# Fitting a minibinder to the helical face of lectin BRA-2

A binder for this site must cover an exposed helix bearing aromatic, aliphatic and basic side chains, and also accommodate the charged loops around it. The target is the C-type lectin domain of BRA-2 from the barnacle Megabalanus rosa, and the binder has 90 residues.

Target sequence: PNGWVTSENKCFHVPLEKASWMVAHGVCARLDSRARLASIDAADQAVVEPLSSEKMWIGLSYDSANDAAVWADDSHSSHRNWYATQPDDESELCVLIKEDQYRQWHDYNCNDRYNFVCEI

Starting binder: MIEPEYERRLKRIFREILERLARAKARGDEEGALRAAADRLQRAFRELASKVSVLEYGDVLNEVLNEMPGITLKESEFLMEIAFRAPERQ

Co-folded model of the target and the binder:
Amino acid sequence: PNGWVTSENKCFHVPLEKASWMVAHGVCARLDSRARLASIDAADQAVVEPLSSEKMWIGLSYDSANDAAVWADDSHSSHRNWYATQPDDESELCVLIKEDQYRQWHDYNCNDRYNFVCEI
Amino acid sequence: MIEPEYERRLKRIFREILERLARAKARGDEEGALRAAADRLQRAFRELASKVSVLEYGDVLNEVLNEMPGITLKESEFLMEIAFRAPERQ
Repeated sequence: PNGWVTSENKCFHVPLEKASWMVAHGVCARLDSRARLASIDAADQAVVEPLSSEKMWIGLSYDSANDAAVWADDSHSSHRNWYATQPDDESELCVLIKEDQYRQWHDYNCNDRYNFVCEI
Repeated sequence: MIEPEYERRLKRIFREILERLARAKARGDEEGALRAAADRLQRAFRELASKVSVLEYGDVLNEVLNEMPGITLKESEFLMEIAFRAPERQ
């Protein structure tokens, strides 16, 4: 679709809106019935990072039932780009790409509003 | 910015829908109850679309979902997704 960039078998788009993690998930689905918050493989980083210069939610969040971070699309992606800091409380269980020059992943409060990456 | 009157109204609607879902789950009900809740949320969105933006609607729904102890993360994702999904055709 127009405004989406291709990486292997995926297309990515960063809308102009900012939203909390869960609302961002809904906005992606509203754009296209196939769309959801993005799963990021190693090959995807170079394509996704320049789509916004700000913090961008991705489709990784902590699932307490599994005591693990899981992708919204149920991907088995083992790629991780964490900054070396642990979450400091349960209100920071959603993952975004940081706006700094390293574009590493950080966990932030799921209810704060940021840009976000949608994938098809 | 959502007007307080519409915010209160949406919260009452969302709580009723989600409490009904939680009771159905307690009875061992299936995916049908989850789909029904999503459909009711979608109807509520369409009825109030001239009064609240999609982001305002989503923010209120997210707040109420965070209050509901019987609703899992994956269920919340599904509910938000379906409630927001555009009609196939207009």

All structures and outcomes here are predictions from models, and none has been tested by experiment. Each round mutates the best binder so far, called the template, and is judged against it.

## The fourth helix and the loop after it

Round 1 puts methionine in place of Leu73, in the binder's fourth helix, and is computed to be positive for binding. Leucine lies against the target's Asp63, whereas methionine reaches Trp21, Met22 and Ser61. The flexible chain probably finds better nonpolar company there. The binder's Ala86 also gains contact with the target's Arg30, and this variant becomes the template.

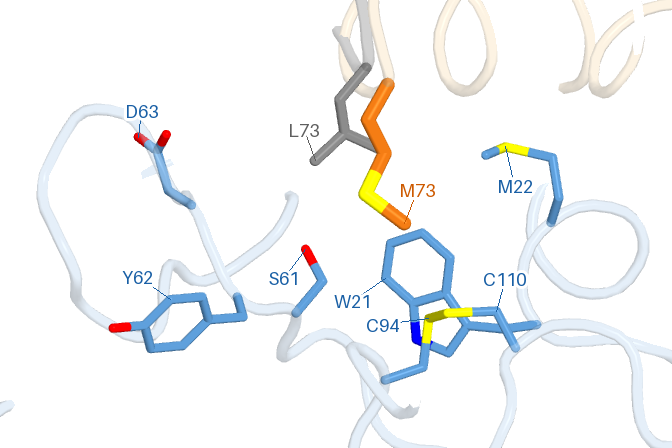
Methionine (new, orange) in place of Leu73 (old, gray), with target residues including Trp21, Met22, Ser61 and Asp63 in blue. Only one of the repeated predictions is pictured each time, with dashes for its possible hydrogen bonds; the text follows the consensus of the predictions, so the two can differ.

In round 2, with glutamate in place of Arg85 in the following loop, the binder's predicted hold is essentially unchanged. Glutamate still touches the target's Ser33 but loses arginine's hydrogen bond to that residue's backbone. Neither the bond nor the positive charge appears essential, and the template stays.

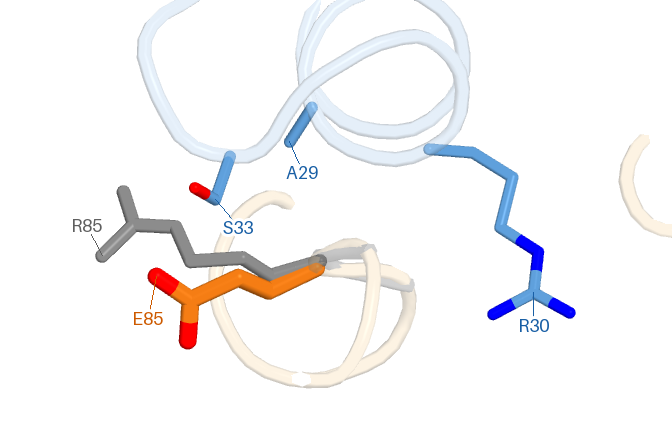
Glutamate in place of Arg85, near the target's Ala29, Arg30 and Ser33.

The round 3 variant, with leucine in place of Met73 and glutamate in place of Lys74, is predicted to lower affinity sharply. It has no reliable docked position. In the template, Lys74 forms a salt bridge with the target's Asp74 and hydrogen bonds to the backbone of Trp71 and Ala72. Since the starting binder docks with Leu73, suspicion falls on placing an acid opposite an acid.

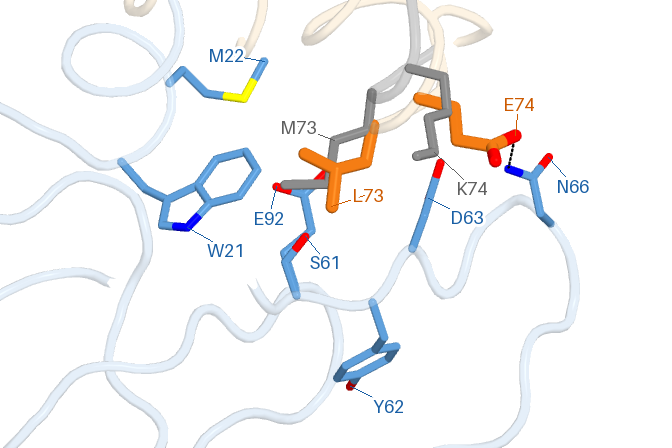
Leucine in place of Met73 and glutamate in place of Lys74, with target residues including Trp21, Met22 and Asp63.

Round 4 changes the loop with threonine in place of Pro87, and no net effect on binding is predicted. Proline has no persistent partner, while threonine hydrogen bonds to the target's Arg30. However, the binder's Phe45 and Ala86 lose that arginine, among other shifts, so gains and losses may cancel. The mutation is not retained.

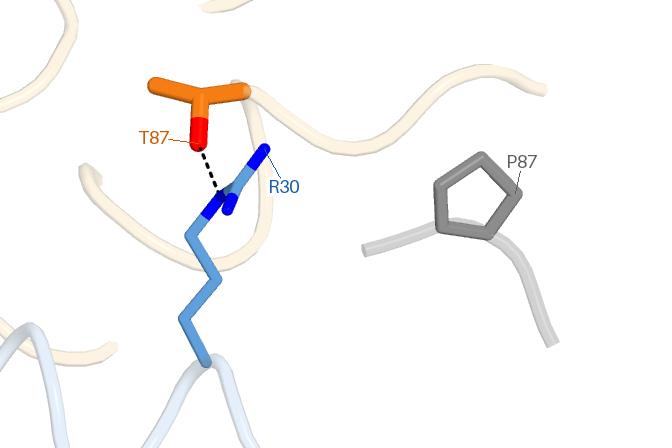
Threonine in place of Pro87 beside the target's Arg30, with the template laid onto the variant's pose.

Round 5 brings tryptophan in place of Arg85, and predicted binding declines. The ring only grazes the target's Ala29 and Ser33, the hydrogen bond to Ser33 disappears, and the binder's Ala86 leaves the target's Arg30. Glutamate tolerates losing the same bond, so poorly accommodated bulk is the likelier cause.

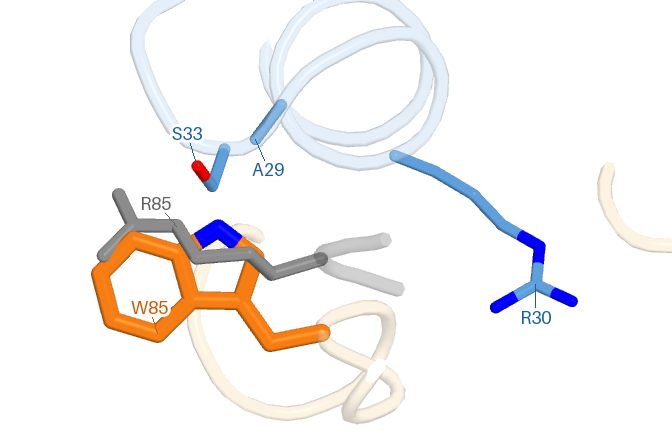
Tryptophan in place of Arg85, near the target's Ala29, Arg30 and Ser33.

## Contacts along the third and fourth helices

Round 6 places lysine in place of Leu55, in the third helix, and the computed effect on binding is strongly negative. Leucine rests against the target's Glu17, which might seem to invite a positive partner. Lysine instead sits close to the target's Arg113, where repulsion plausibly explains the loss.

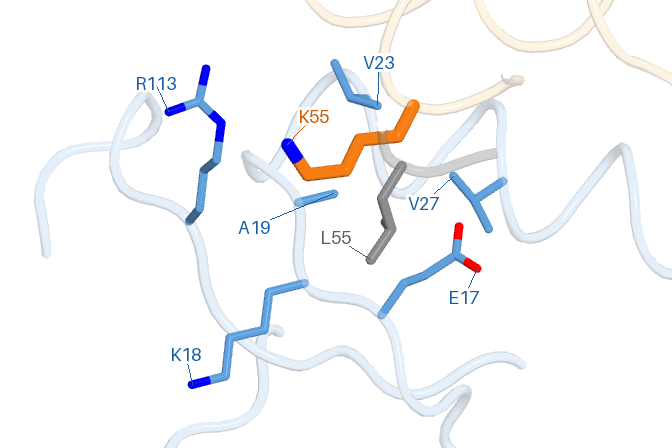
Lysine in place of Leu55, with target residues including Glu17 and Arg113.

With threonine in place of Asn62 and aspartate in place of Lys74 in round 7, the modelled hold loosens greatly. No dependable complex emerges. Asn62 normally hydrogen bonds to the target's Asn111, which a shorter side chain may not reach, and position 74 again presents an acid to the target's Asp74. Either mutation could be responsible.

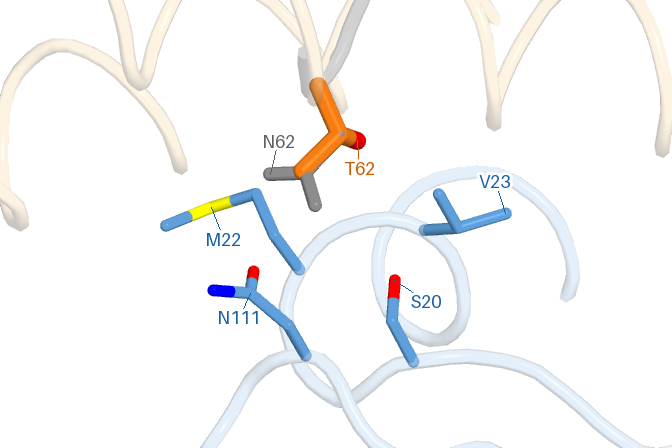
Threonine in place of Asn62, laid onto the template's pose, near the target's Met22 and Asn111.

Round 8 combines leucine in place of Met73 with serine in place of Phe84, and is expected to reduce affinity severely. The docking again becomes uncertain. In the template, Phe84 covers the target's Gly26 and Arg30 and makes a backbone hydrogen bond to the latter. Glycine leaves room on a helix that a ring can fill and serine cannot. Because Leu73 permits docking in the starting binder, losing the ring is probably the greater harm.

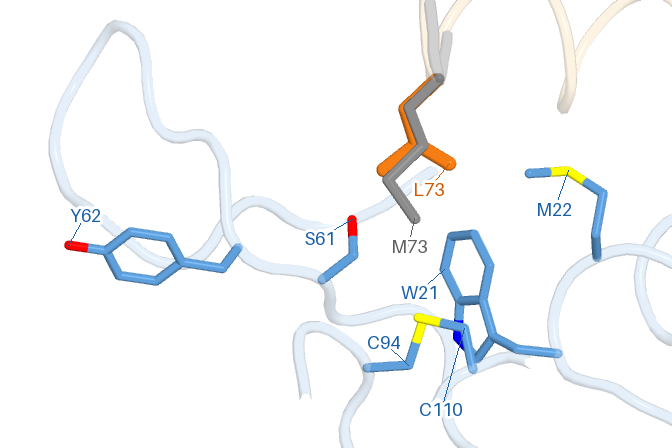
Leucine in place of Met73, laid onto the template's pose, near the target's Trp21, Met22 and Ser61.

The mutation in round 9 is tyrosine in place of Phe84, and what follows is a predicted impairment. Tyrosine keeps phenylalanine's contacts and adds the target's Val27, but the binder's Met80 loses the target's Val23, and Ala86 loses Arg30. The extra hydroxyl may disturb an already close fit.

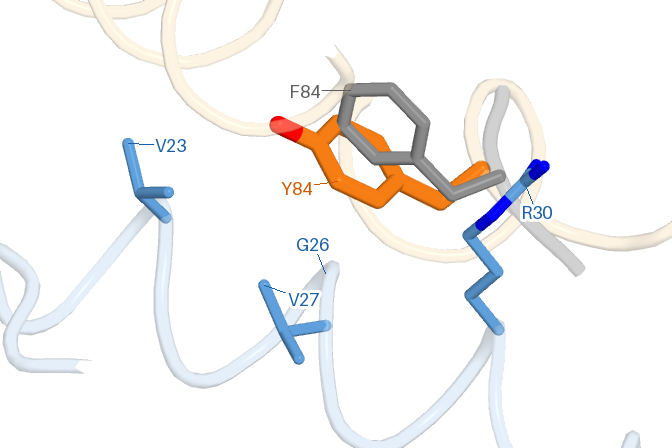
Tyrosine in place of Phe84, against the target's Val23, Gly26, Val27 and Arg30.

Round 10 introduces arginine in place of Lys74 and valine in place of Glu77, and predicted binding improves. Arginine preserves the salt bridge to the target's Asp74, though not lysine's backbone hydrogen bonds. Valine meets the same target residues as glutamate, Trp21, Met22 and His25, plausibly sparing the cost of burying a charge. The binder's Glu81 gains a salt bridge to the target's Arg36, while Met73 gives up the target's Met22 and Ser61. Neither mutation can be credited alone, and both enter the template.

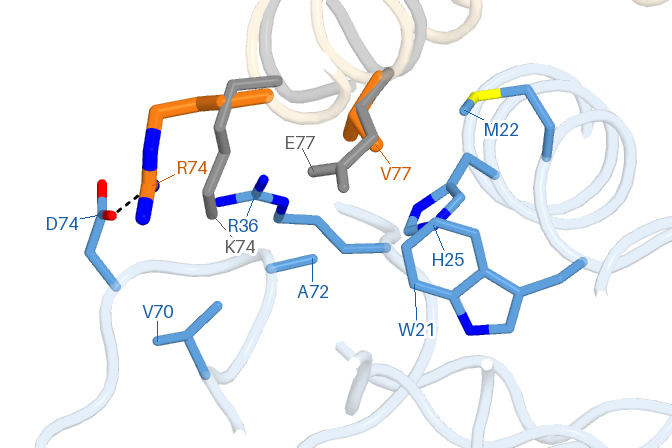
Arginine in place of Lys74 and valine in place of Glu77, with target residues including Trp21, Met22, His25 and Asp74.

## Along the target helix and its flanking loops

In round 11, methionine in place of Arg85 and tyrosine in place of Arg89 are computed to be negative for binding. Methionine touches the target's Ala29 and Ser33 without arginine's hydrogen bond. Tyrosine also settles against Ser33, whereas Arg89 only brushes Asp32. The binder's Val54 loses the target's Val27, and Ala86 loses Asp32. This polar edge may suit hydrophobic residues poorly, although the two effects cannot be separated.

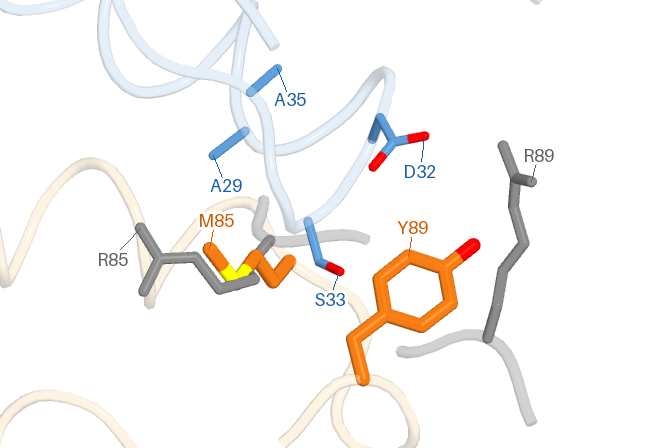
Methionine in place of Arg85 and tyrosine in place of Arg89, near the target's Ala29, Asp32 and Ser33.

With proline in place of Glu81 in round 12, the predicted hold weakens drastically. Proline keeps contact with the target's His25 but loses Ala29 and the salt bridge to Arg36. Lacking a backbone amide hydrogen, it may also distort the fourth helix, consistent with the neighboring Met80 leaving the target's Val23.

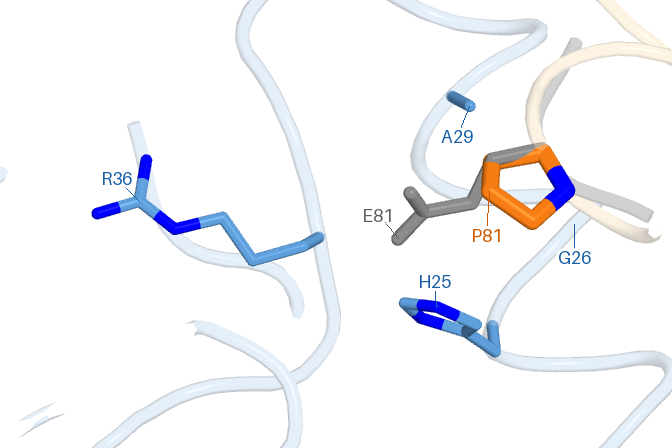
Proline in place of Glu81, near the target's His25, Ala29 and Arg36.

The round 13 variant, leucine in place of Val77, is modelled as lowering affinity. Leucine retains the target's Trp21, Met22 and His25 and also reaches Ala72. Yet on the third helix, the binder's Val54 loses the target's Val27 and Arg30, and Asn62 loses Met22. The larger residue may prop the partners apart.

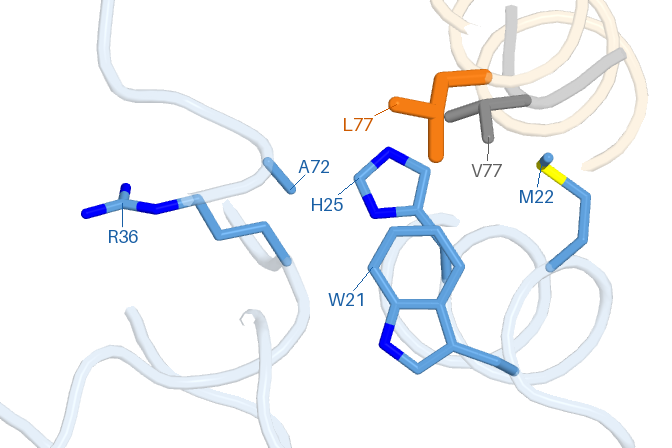
Leucine in place of Val77, with target residues including Trp21, Met22, His25 and Ala72.

Round 14 changes the third helix with tryptophan in place of Asp59, and a major impairment of binding is predicted. The salt bridge to the target's Arg113 is gone, and the binder docks differently, with tryptophan against the target's Met22, His25, Gly26 and His79. The aspartate probably helps to fix the original orientation.

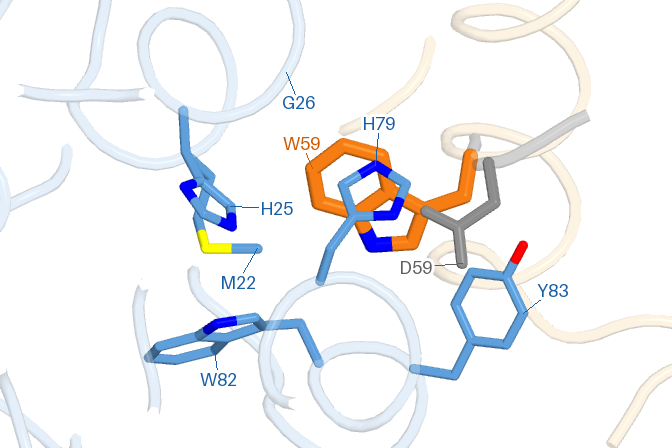
Tryptophan in place of Asp59 near the target's Met22, His25, Gly26 and His79, with the template laid onto the variant's pose.

Round 15 pairs arginine in place of Val77 with proline in place of Ala86, and the computed outcome is a decline in binding. Arginine keeps valine's partners, reaches the target's Ala72 and forms a salt bridge with its Asp74. As with leucine, though, the third helix loses contact with the target's Val27 and Met22. Proline still touches the target's Arg30 but forfeits Asp32 and alanine's backbone hydrogen bond with Ala29. Crowding and the missing bond may both contribute.

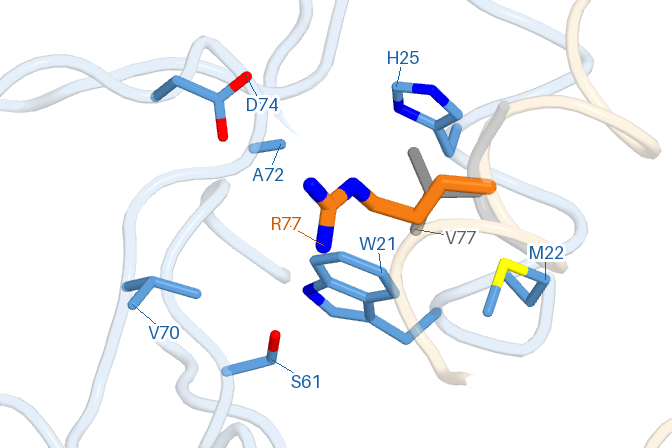
Arginine in place of Val77, with target residues including Trp21, His25, Ala72 and Asp74.

Round 16 puts leucine in place of Phe45, in the second helix, and is computed to be unfavorable for binding. Phenylalanine lies against the target's Arg30, which leucine scarcely reaches. The binder's Ala86 also loses the target's Arg30 and Asp32, and Val54 loses Val27. Since round 4 tolerates losing the Phe45 contact, the ring may matter partly by supporting its neighbors.

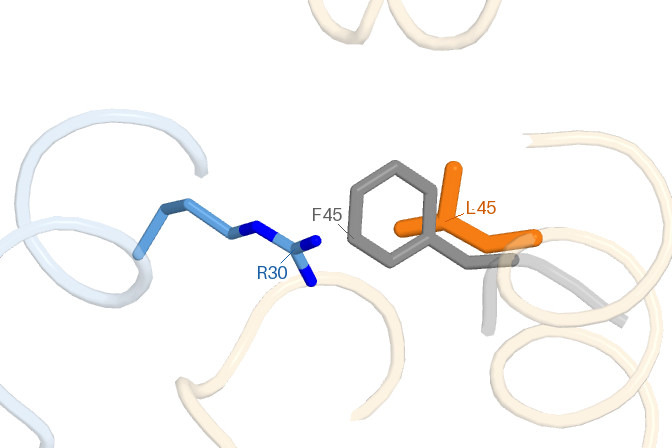
Leucine in place of Phe45, beside the target's Arg30.

## What the site asks of a binder

The best design is the round 10 template, carrying Met73, Arg74 and Val77. It has a confidently modelled interface and is predicted to bind far better than the starting binder.

Final binder: MIEPEYERRLKRIFREILERLARAKARGDEEGALRAAADRLQRAFRELASKVSVLEYGDVLNEVLNEMPGITMRESVFLMEIAFRAPERQ

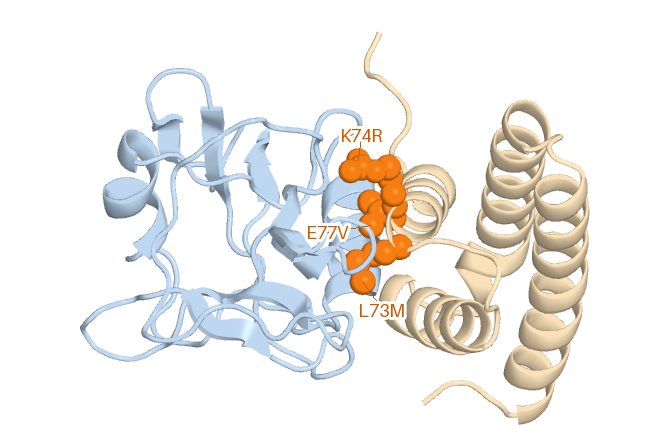
The final complex, with the target in pale blue, the binder in pale orange and the side chains that differ from the start as orange spheres.

The predictions favor close nonpolar coverage of the target helix. On the binder, this means methionine at 73 beside the target's Trp21, compact valine at 77 against Trp21, Met22 and His25, and phenylalanines at 84, over Gly26 and Arg30, and at 45, beside Arg30. Met80 and Ala86 also contact this helix, but neither is varied alone.

Around that core, the predictions favor matched charges: a basic residue at binder position 74 for the target's Asp74, aspartate at 59 for Arg113, and glutamate at 81 for Arg36. The binder's Asn62 and Asn66 supply hydrogen bonds to the target's Asn111, while loop positions 85 and 87 tolerate the polar replacements tried. The models disfavor an acid at 74, a positive charge at 55, proline within the fourth helix, and added bulk at 59, 77, 84 or 85, even where the larger side chain makes new contacts.